Designing a Minibinder for a CopY Family Regulator

The target is a CopY family transcriptional regulator from Acidobacteriota. The site lies mainly on helices in the second half of its chain, with some loop residues near the start.

Target sequence: MWLKRKFGAPQALVEQLGALESELMERIWARGETSVRDLHNEIAPRLAYTTVMTTLDRLFKKGLLDRRALGRAFYYTPTVSKRDYNQQLAQHLFGIAVEESGSKQALLSCFVDYVTDADRKLLDDLDELVKAKKRTLRLSK

Starting binder, 65 residues with two helices facing the target: HDSPAEKARKKAIKIVIIVLAISNYILPYLYEYGDQNDPLIKRVMNRLEKLIDRLQKKLQRLLAQ

Computed backbone of the complex, before any changes:
């Protein structure tokens, strides 16, 4: 809701997912392909069969799943990998954030501050990567 | 007018989205252009993947409130 109102209407492949939709997509990305029955068997009894069925239909209508008929069942496959979906979502959100703020520096500062507190080893590795890149640039010029 | 709790939630959502956006910009860049045999590149990619996964779950929790 907030992202749609803040950043306008999402493209089909960049629409933000609800909690149940996100959970099912994670399971489908791990499996590659699923029927309603196979996915429901993985989750039962926590979710009803019809809940899984309607959620898969919604994901299909959003363009995140393809569907094929085999016999009397539908089989669902992701239209994009998890990595590609996250990349497309991030590119969309980053573009909106840059246009809105007008300052890439403010966004980068937010990222560095968060990583500093959340994962010190990631911060250290990023610092080393930047230093390595700077050495390469100096040698090229 | 938002309550203090709602203002804090919206701020947390914005921070998470910014960090997710930048992380998901860096990760595919490293996948495409980084030397996949470089241990530093592999460590950065692994840590970014873990960060992204944690933040997606955090975003889902924040939006569900």

All structures and outcomes here come from computation, and none from experiment. Each candidate is compared with the template, the best design so far.

Suppose we can afford only edits that improve binding. Do the binder edits Leu40 to Asp and Asp53 to Leu together qualify? They don't; predicted binding falls sharply. On the second helix, Leu40 rests against target Asp125, Glu128 and Leu129, while Asp53 pairs with target Lys82 near Glu26. The candidate has no reliable pose. An acid placed among acids and a lost salt bridge are both plausible causes.

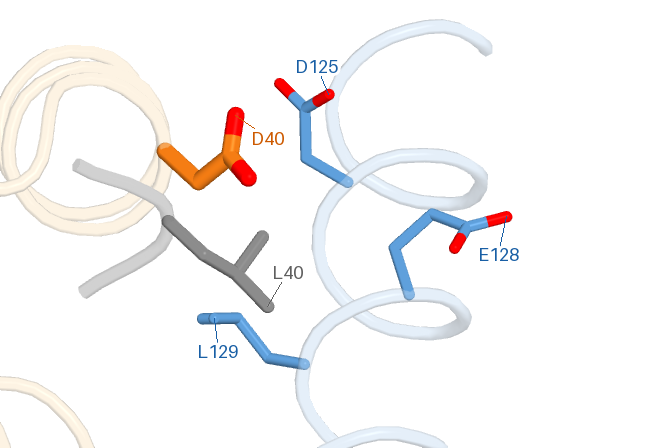
Leu40 to Asp beside target Asp125, Glu128 and Leu129, with the old side chain gray, the new one orange and target residues blue. Here and below, any dashes link polar atoms that lie close in one sampled model; only those that persist from model to model count as bonds in the text.

What verdict would you give Pro28 to Val? Favourable; predicted binding goes up. Pro28, in the first helix, only grazes target Gln87, whereas valine packs against it. Binder Ala21 also gains target Leu93, and binder Gln60 gains target Ala19. Valine restores a backbone hydrogen bond donor, which may steady the helix. This becomes the template.

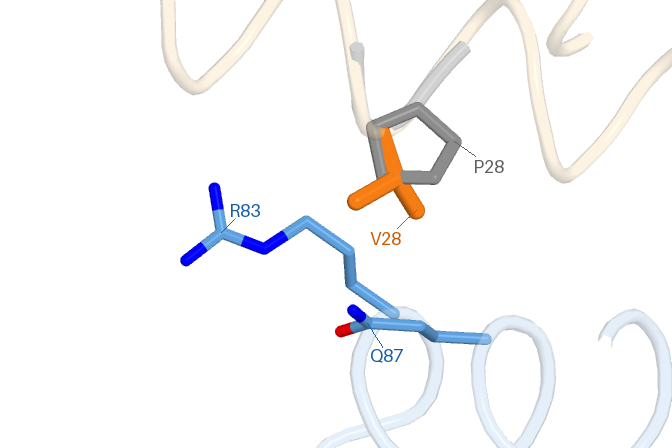
Pro28 to Val with target Arg83 and Gln87.

What is the predicted effect of Val19 to Gly with Tyr31 to Trp? Negative, and strongly so. Val19 sits against target Phe111 and Tyr114, and Tyr31 against target Arg83; after the edits, the binder cannot be placed with confidence. Glycine removes greasy surface and loosens helices, though the bulkier tryptophan may share the blame.

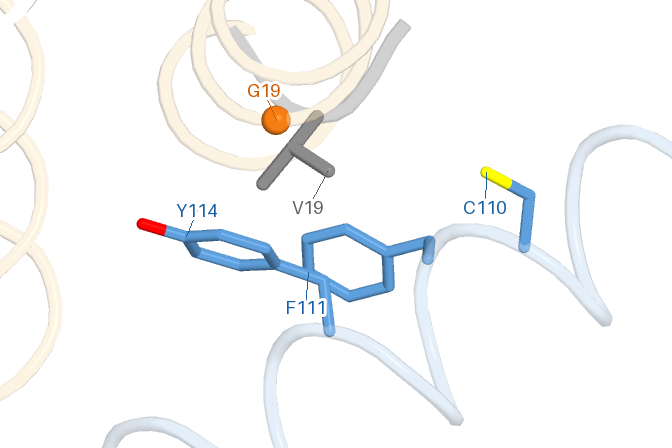
Val19 to Gly with target Cys110, Phe111 and Tyr114.

How does Tyr31 to Glu alone change predicted affinity? It probably leaves it unchanged. Tyrosine's packing on target Arg83 dwindles to a light touch, while binder Leu63 picks up target Gln16. The ring appears dispensable, but the template stays.

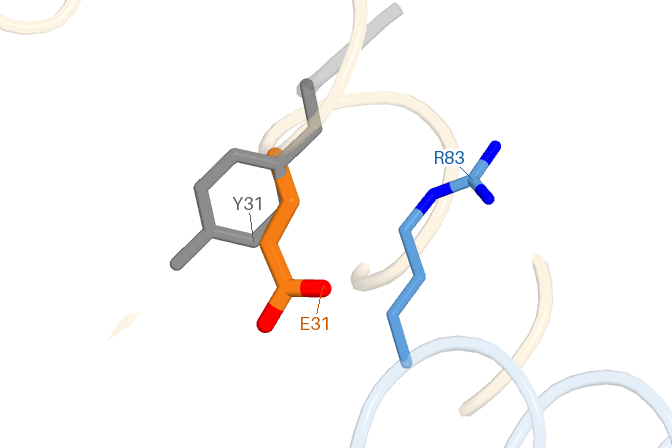
Tyr31 to Glu with target Arg83.

Verdict on Ile22 to Lys with Leu55 to Pro? Highly detrimental, by prediction. Ile22 nestles among target Phe94, Leu107, Leu108 and Phe111, and Leu55 leans on target Tyr114. No dependable pose remains. Burying a charge or kinking the second helix could each account for that.

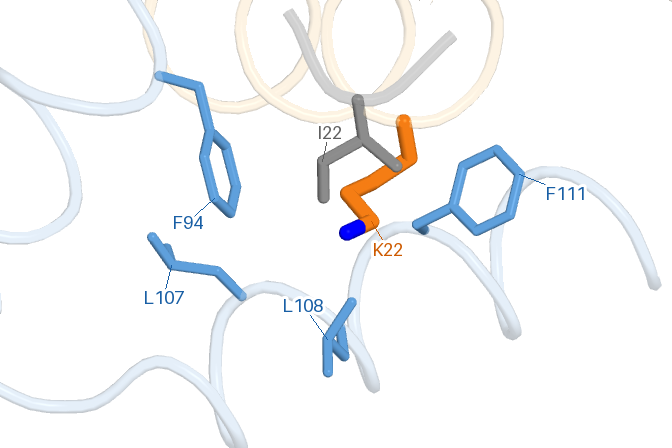
Ile22 to Lys with target Phe94, Leu107, Leu108 and Phe111.

Do Ala21 to Phe, Val44 to His and Arg47 to Tyr earn a place? They don't; modelled binding drops steeply. Ala21 fits against target Leu93 and Phe94, Val44 meets target Asp125, and Arg47 forms salt bridges with target Asp119 and Asp125. With the rings installed, the pose becomes uncertain, perhaps through crowding and lost charge pairing.

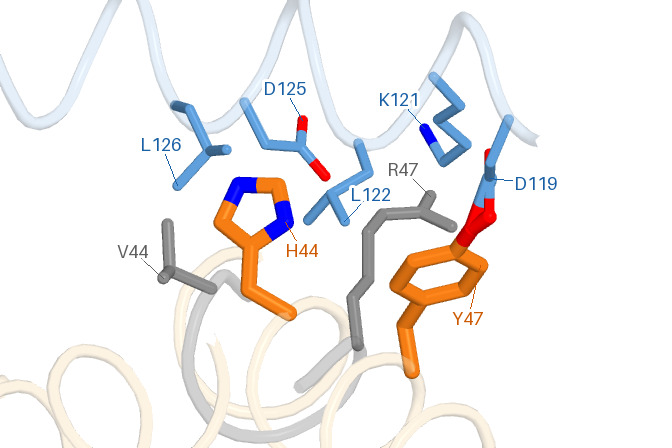
Arg47 to Tyr and Val44 to His with target Asp119, Lys121, Leu122, Asp125 and Leu126.

How would you judge Ile22 to Phe, Tyr31 to Glu and Gln56 to Lys? Neutral; predicted binding is flat. Phe22 keeps isoleucine's hydrophobic partners, Glu31 holds no lasting contact, and Lys56 skims target Glu26. Binder Lys14 gains a salt bridge to target Glu100, while binder Gln60 loses its hydrogen bond to target Ser22. The template stands.

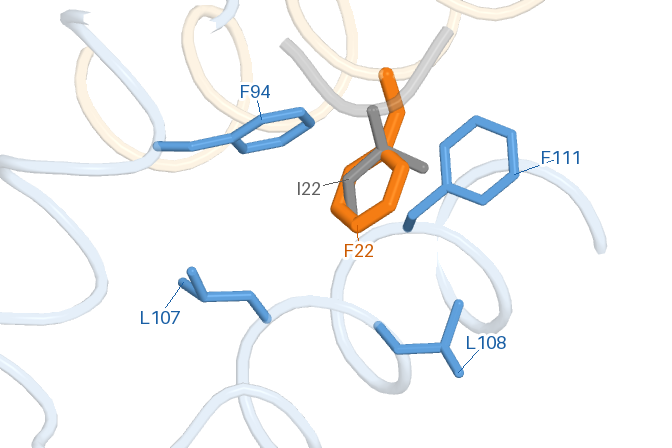
Ile22 to Phe with target Phe94, Leu107, Leu108 and Phe111.

What is the computed effect of Ile22 to Phe, Glu32 to Lys and Gln60 to Asn? Neutral. Phe22 again occupies the same pocket, and position 32 stays clear of the target. Asn60 keeps the hydrogen bond to target Ser22 but not glutamine's packing on target Ala19. Nothing is carried forward.

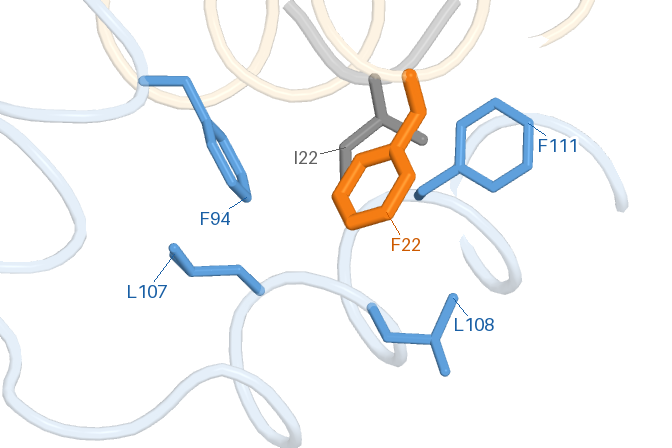
Ile22 to Phe among target Phe94, Leu107, Leu108 and Phe111.

How do Ile22 to Phe, Asn24 to Leu and Tyr31 to Glu change predicted affinity? They probably raise it. Asn24 packs only on target Ala90, while leucine also reaches target Asn86 and Leu89. Phe22 keeps its pocket, Glu31 brushes target Arg83, and binder Gln60 lets go of target Ser22. The broader nonpolar contact at 24 is a likely contributor, although it is not tested alone. All three edits enter the template.

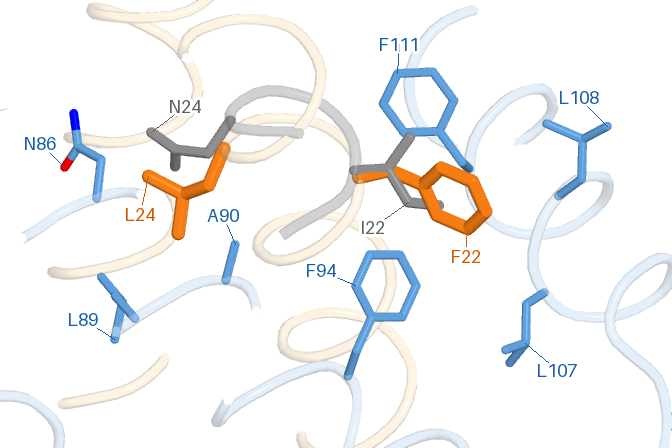
Ile22 to Phe and Asn24 to Leu with target Asn86, Leu89, Ala90, Phe94, Leu107, Leu108 and Phe111.

Your verdict on Leu27 to Arg, Glu31 to Asp and Arg47 to Met? Detrimental to predicted binding. Position 27 loses its faint contact with target Asn86, and Asp31 gains a salt bridge to target Arg83. Met47 still packs on target Lys121 and Leu122 but cannot pair with target Asp119 and Asp125, a loss that may outweigh the gain.

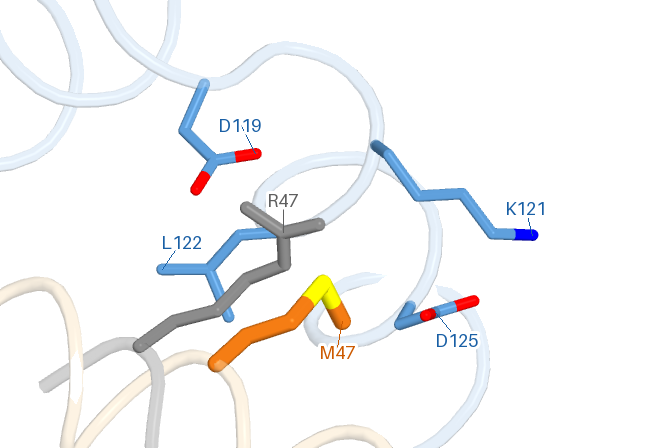
Arg47 to Met with target Asp119, Lys121, Leu122 and Asp125.

Do Glu32 to Lys and Gln60 to Asn make the cut on this template? They do; predicted binding rises. Lys32 gives up glutamate's salt bridge to target Arg83, though binder Glu31 now packs there. Asn60 loses a hydrogen bond to the backbone of target Ala19 and only skims that region. These contacts do not explain the gain. The pair, neutral earlier alongside Ile22 to Phe, joins the template.

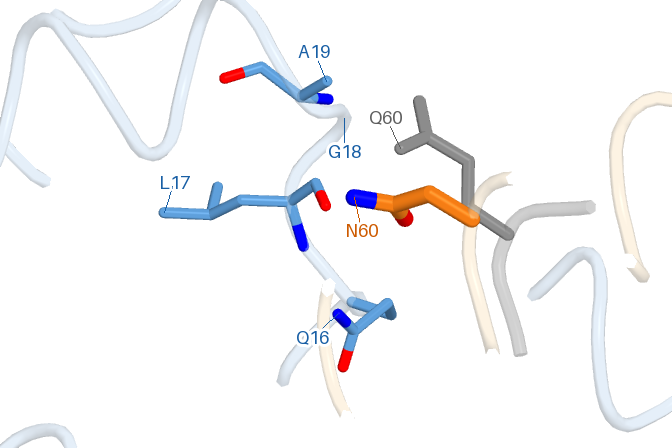
Gln60 to Asn with target Gln16, Leu17, Gly18 and Ala19.

What verdict fits Gln56 to Lys with Leu63 to Lys? Neutral; modelled binding holds level. Position 56 loses its glancing contacts with target Gln16 and Leu89, while the previously free position 63 forms a salt bridge with target Glu15. Such a peripheral pair may be too exposed to matter. The template is unchanged.

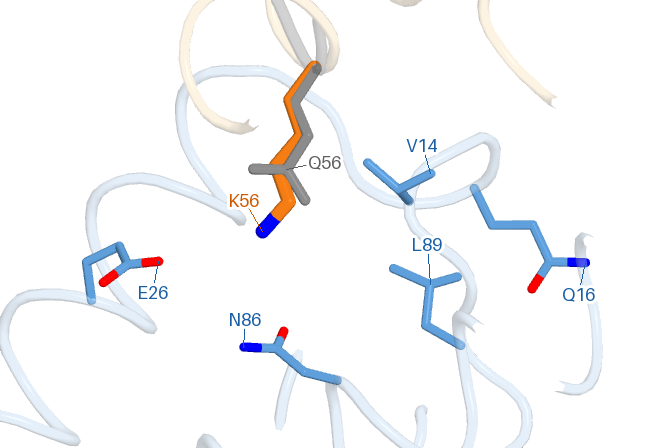
Gln56 to Lys with target Val14, Gln16, Glu26, Asn86 and Leu89.

What verdict describes the predicted effect of Arg54 to Lys with Gln56 to Lys? Neutral. Arg54 only grazes target Ala118 and Asp119, and lysine drifts clear of them. Lys56 retains a light touch on target Leu89. Both positions seem marginal, and neither edit is kept.

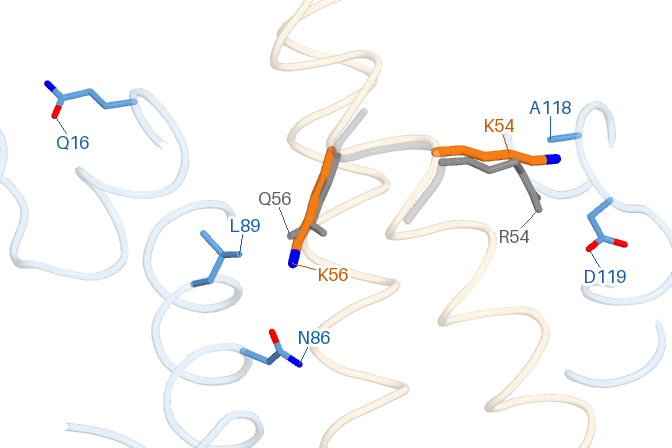
Gln56 to Lys and Arg54 to Lys with target Gln16, Asn86, Leu89, Ala118 and Asp119.

How does Leu24 to His change predicted affinity? It probably lowers it greatly. Histidine keeps target Leu89 and Ala90 but loses Asn86. Binder Leu20 also leaves target Leu93, and binder Glu31 stops packing on target Arg83. Since asparagine is tolerated here earlier, the rigid ring may be more troublesome than polarity alone.

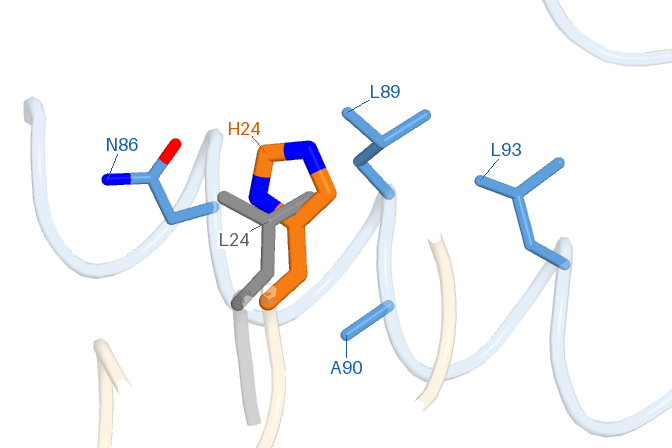
Leu24 to His with target Asn86, Leu89, Ala90 and Leu93.

Verdict on Ile15 to Tyr? Detrimental, the model predicts. Both side chains pack on target Cys110 and Tyr114, and binder Ile18 even gains target Ala97. The contacts leave the decline unexplained, though a large ring may fit less comfortably.

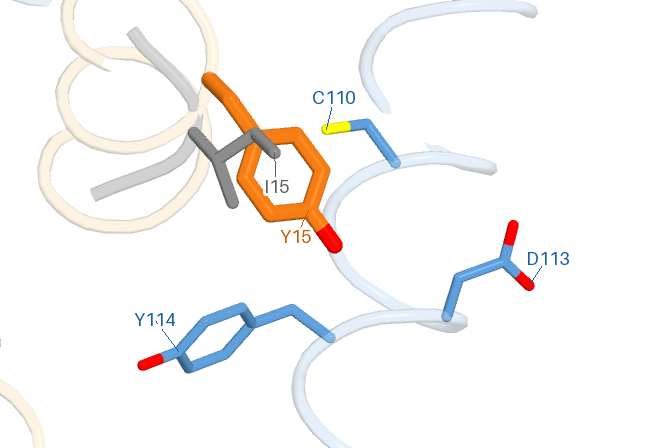
Ile15 to Tyr with target Cys110, Asp113 and Tyr114.

Are Lys32 to Trp, Leu55 to Tyr and Asn60 to Tyr worth paying for? They aren't; predicted binding falls a long way. Trp32 packs on target Arg83, and Tyr60 hydrogen bonds to the backbone of target Leu17. But position 55 shifts from target Tyr114 to Ala118, and binder Val19 loses Tyr114 too. Uncovering that ring may cost more than the new contacts return.

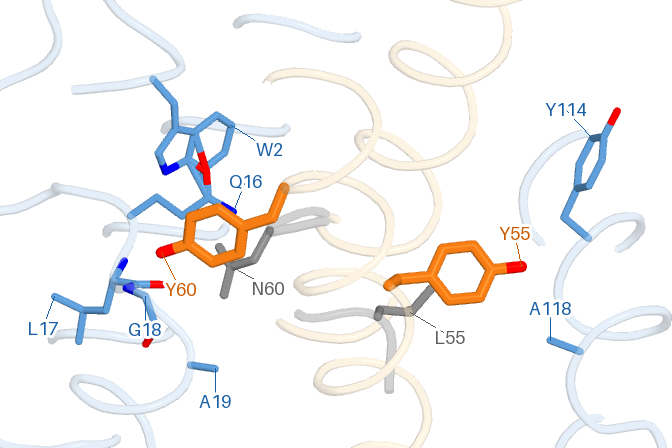
Asn60 to Tyr and Leu55 to Tyr with target Trp2, Gln16, Leu17, Gly18, Ala19, Tyr114 and Ala118.

The best design carries Ile22 to Phe, Asn24 to Leu, Pro28 to Val, Tyr31 to Glu, Glu32 to Lys and Gln60 to Asn. Its predicted binding is far better than the start's, with a confidently modelled interface.

Final sequence: HDSPAEKARKKAIKIVIIVLAFSLYILVYLEKYGDQNDPLIKRVMNRLEKLIDRLQKKLNRLLAQ

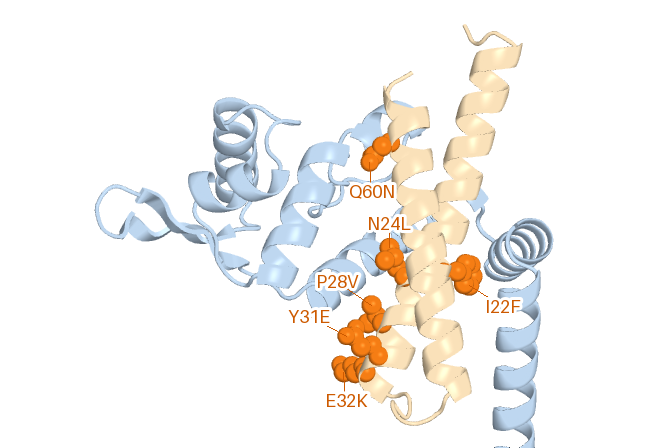
The final complex, target pale blue and binder pale orange, with side chains that differ from the start as orange spheres.

The predictions favor a nonpolar face on the binder's first helix: Ile or Phe at 22 in the pocket around target Phe94 and Phe111, Leu at 24 against target Leu89 and Ala90, Val at 28 against target Gln87, and Ile rather than Tyr at 15. Evidence from combined edits also suggests keeping Ala21 small, Val19 and Leu55 on target Tyr114, Leu40 near target Leu129, and a positive Arg47 by target Asp125. Binder positions 31, 54, 56 and 63 look more forgiving. The predictions argue against rings at 15 or 24 and, less certainly, against charges in hydrophobic contacts, new glycines or prolines within the helices, and trading central packing for contacts at the rim.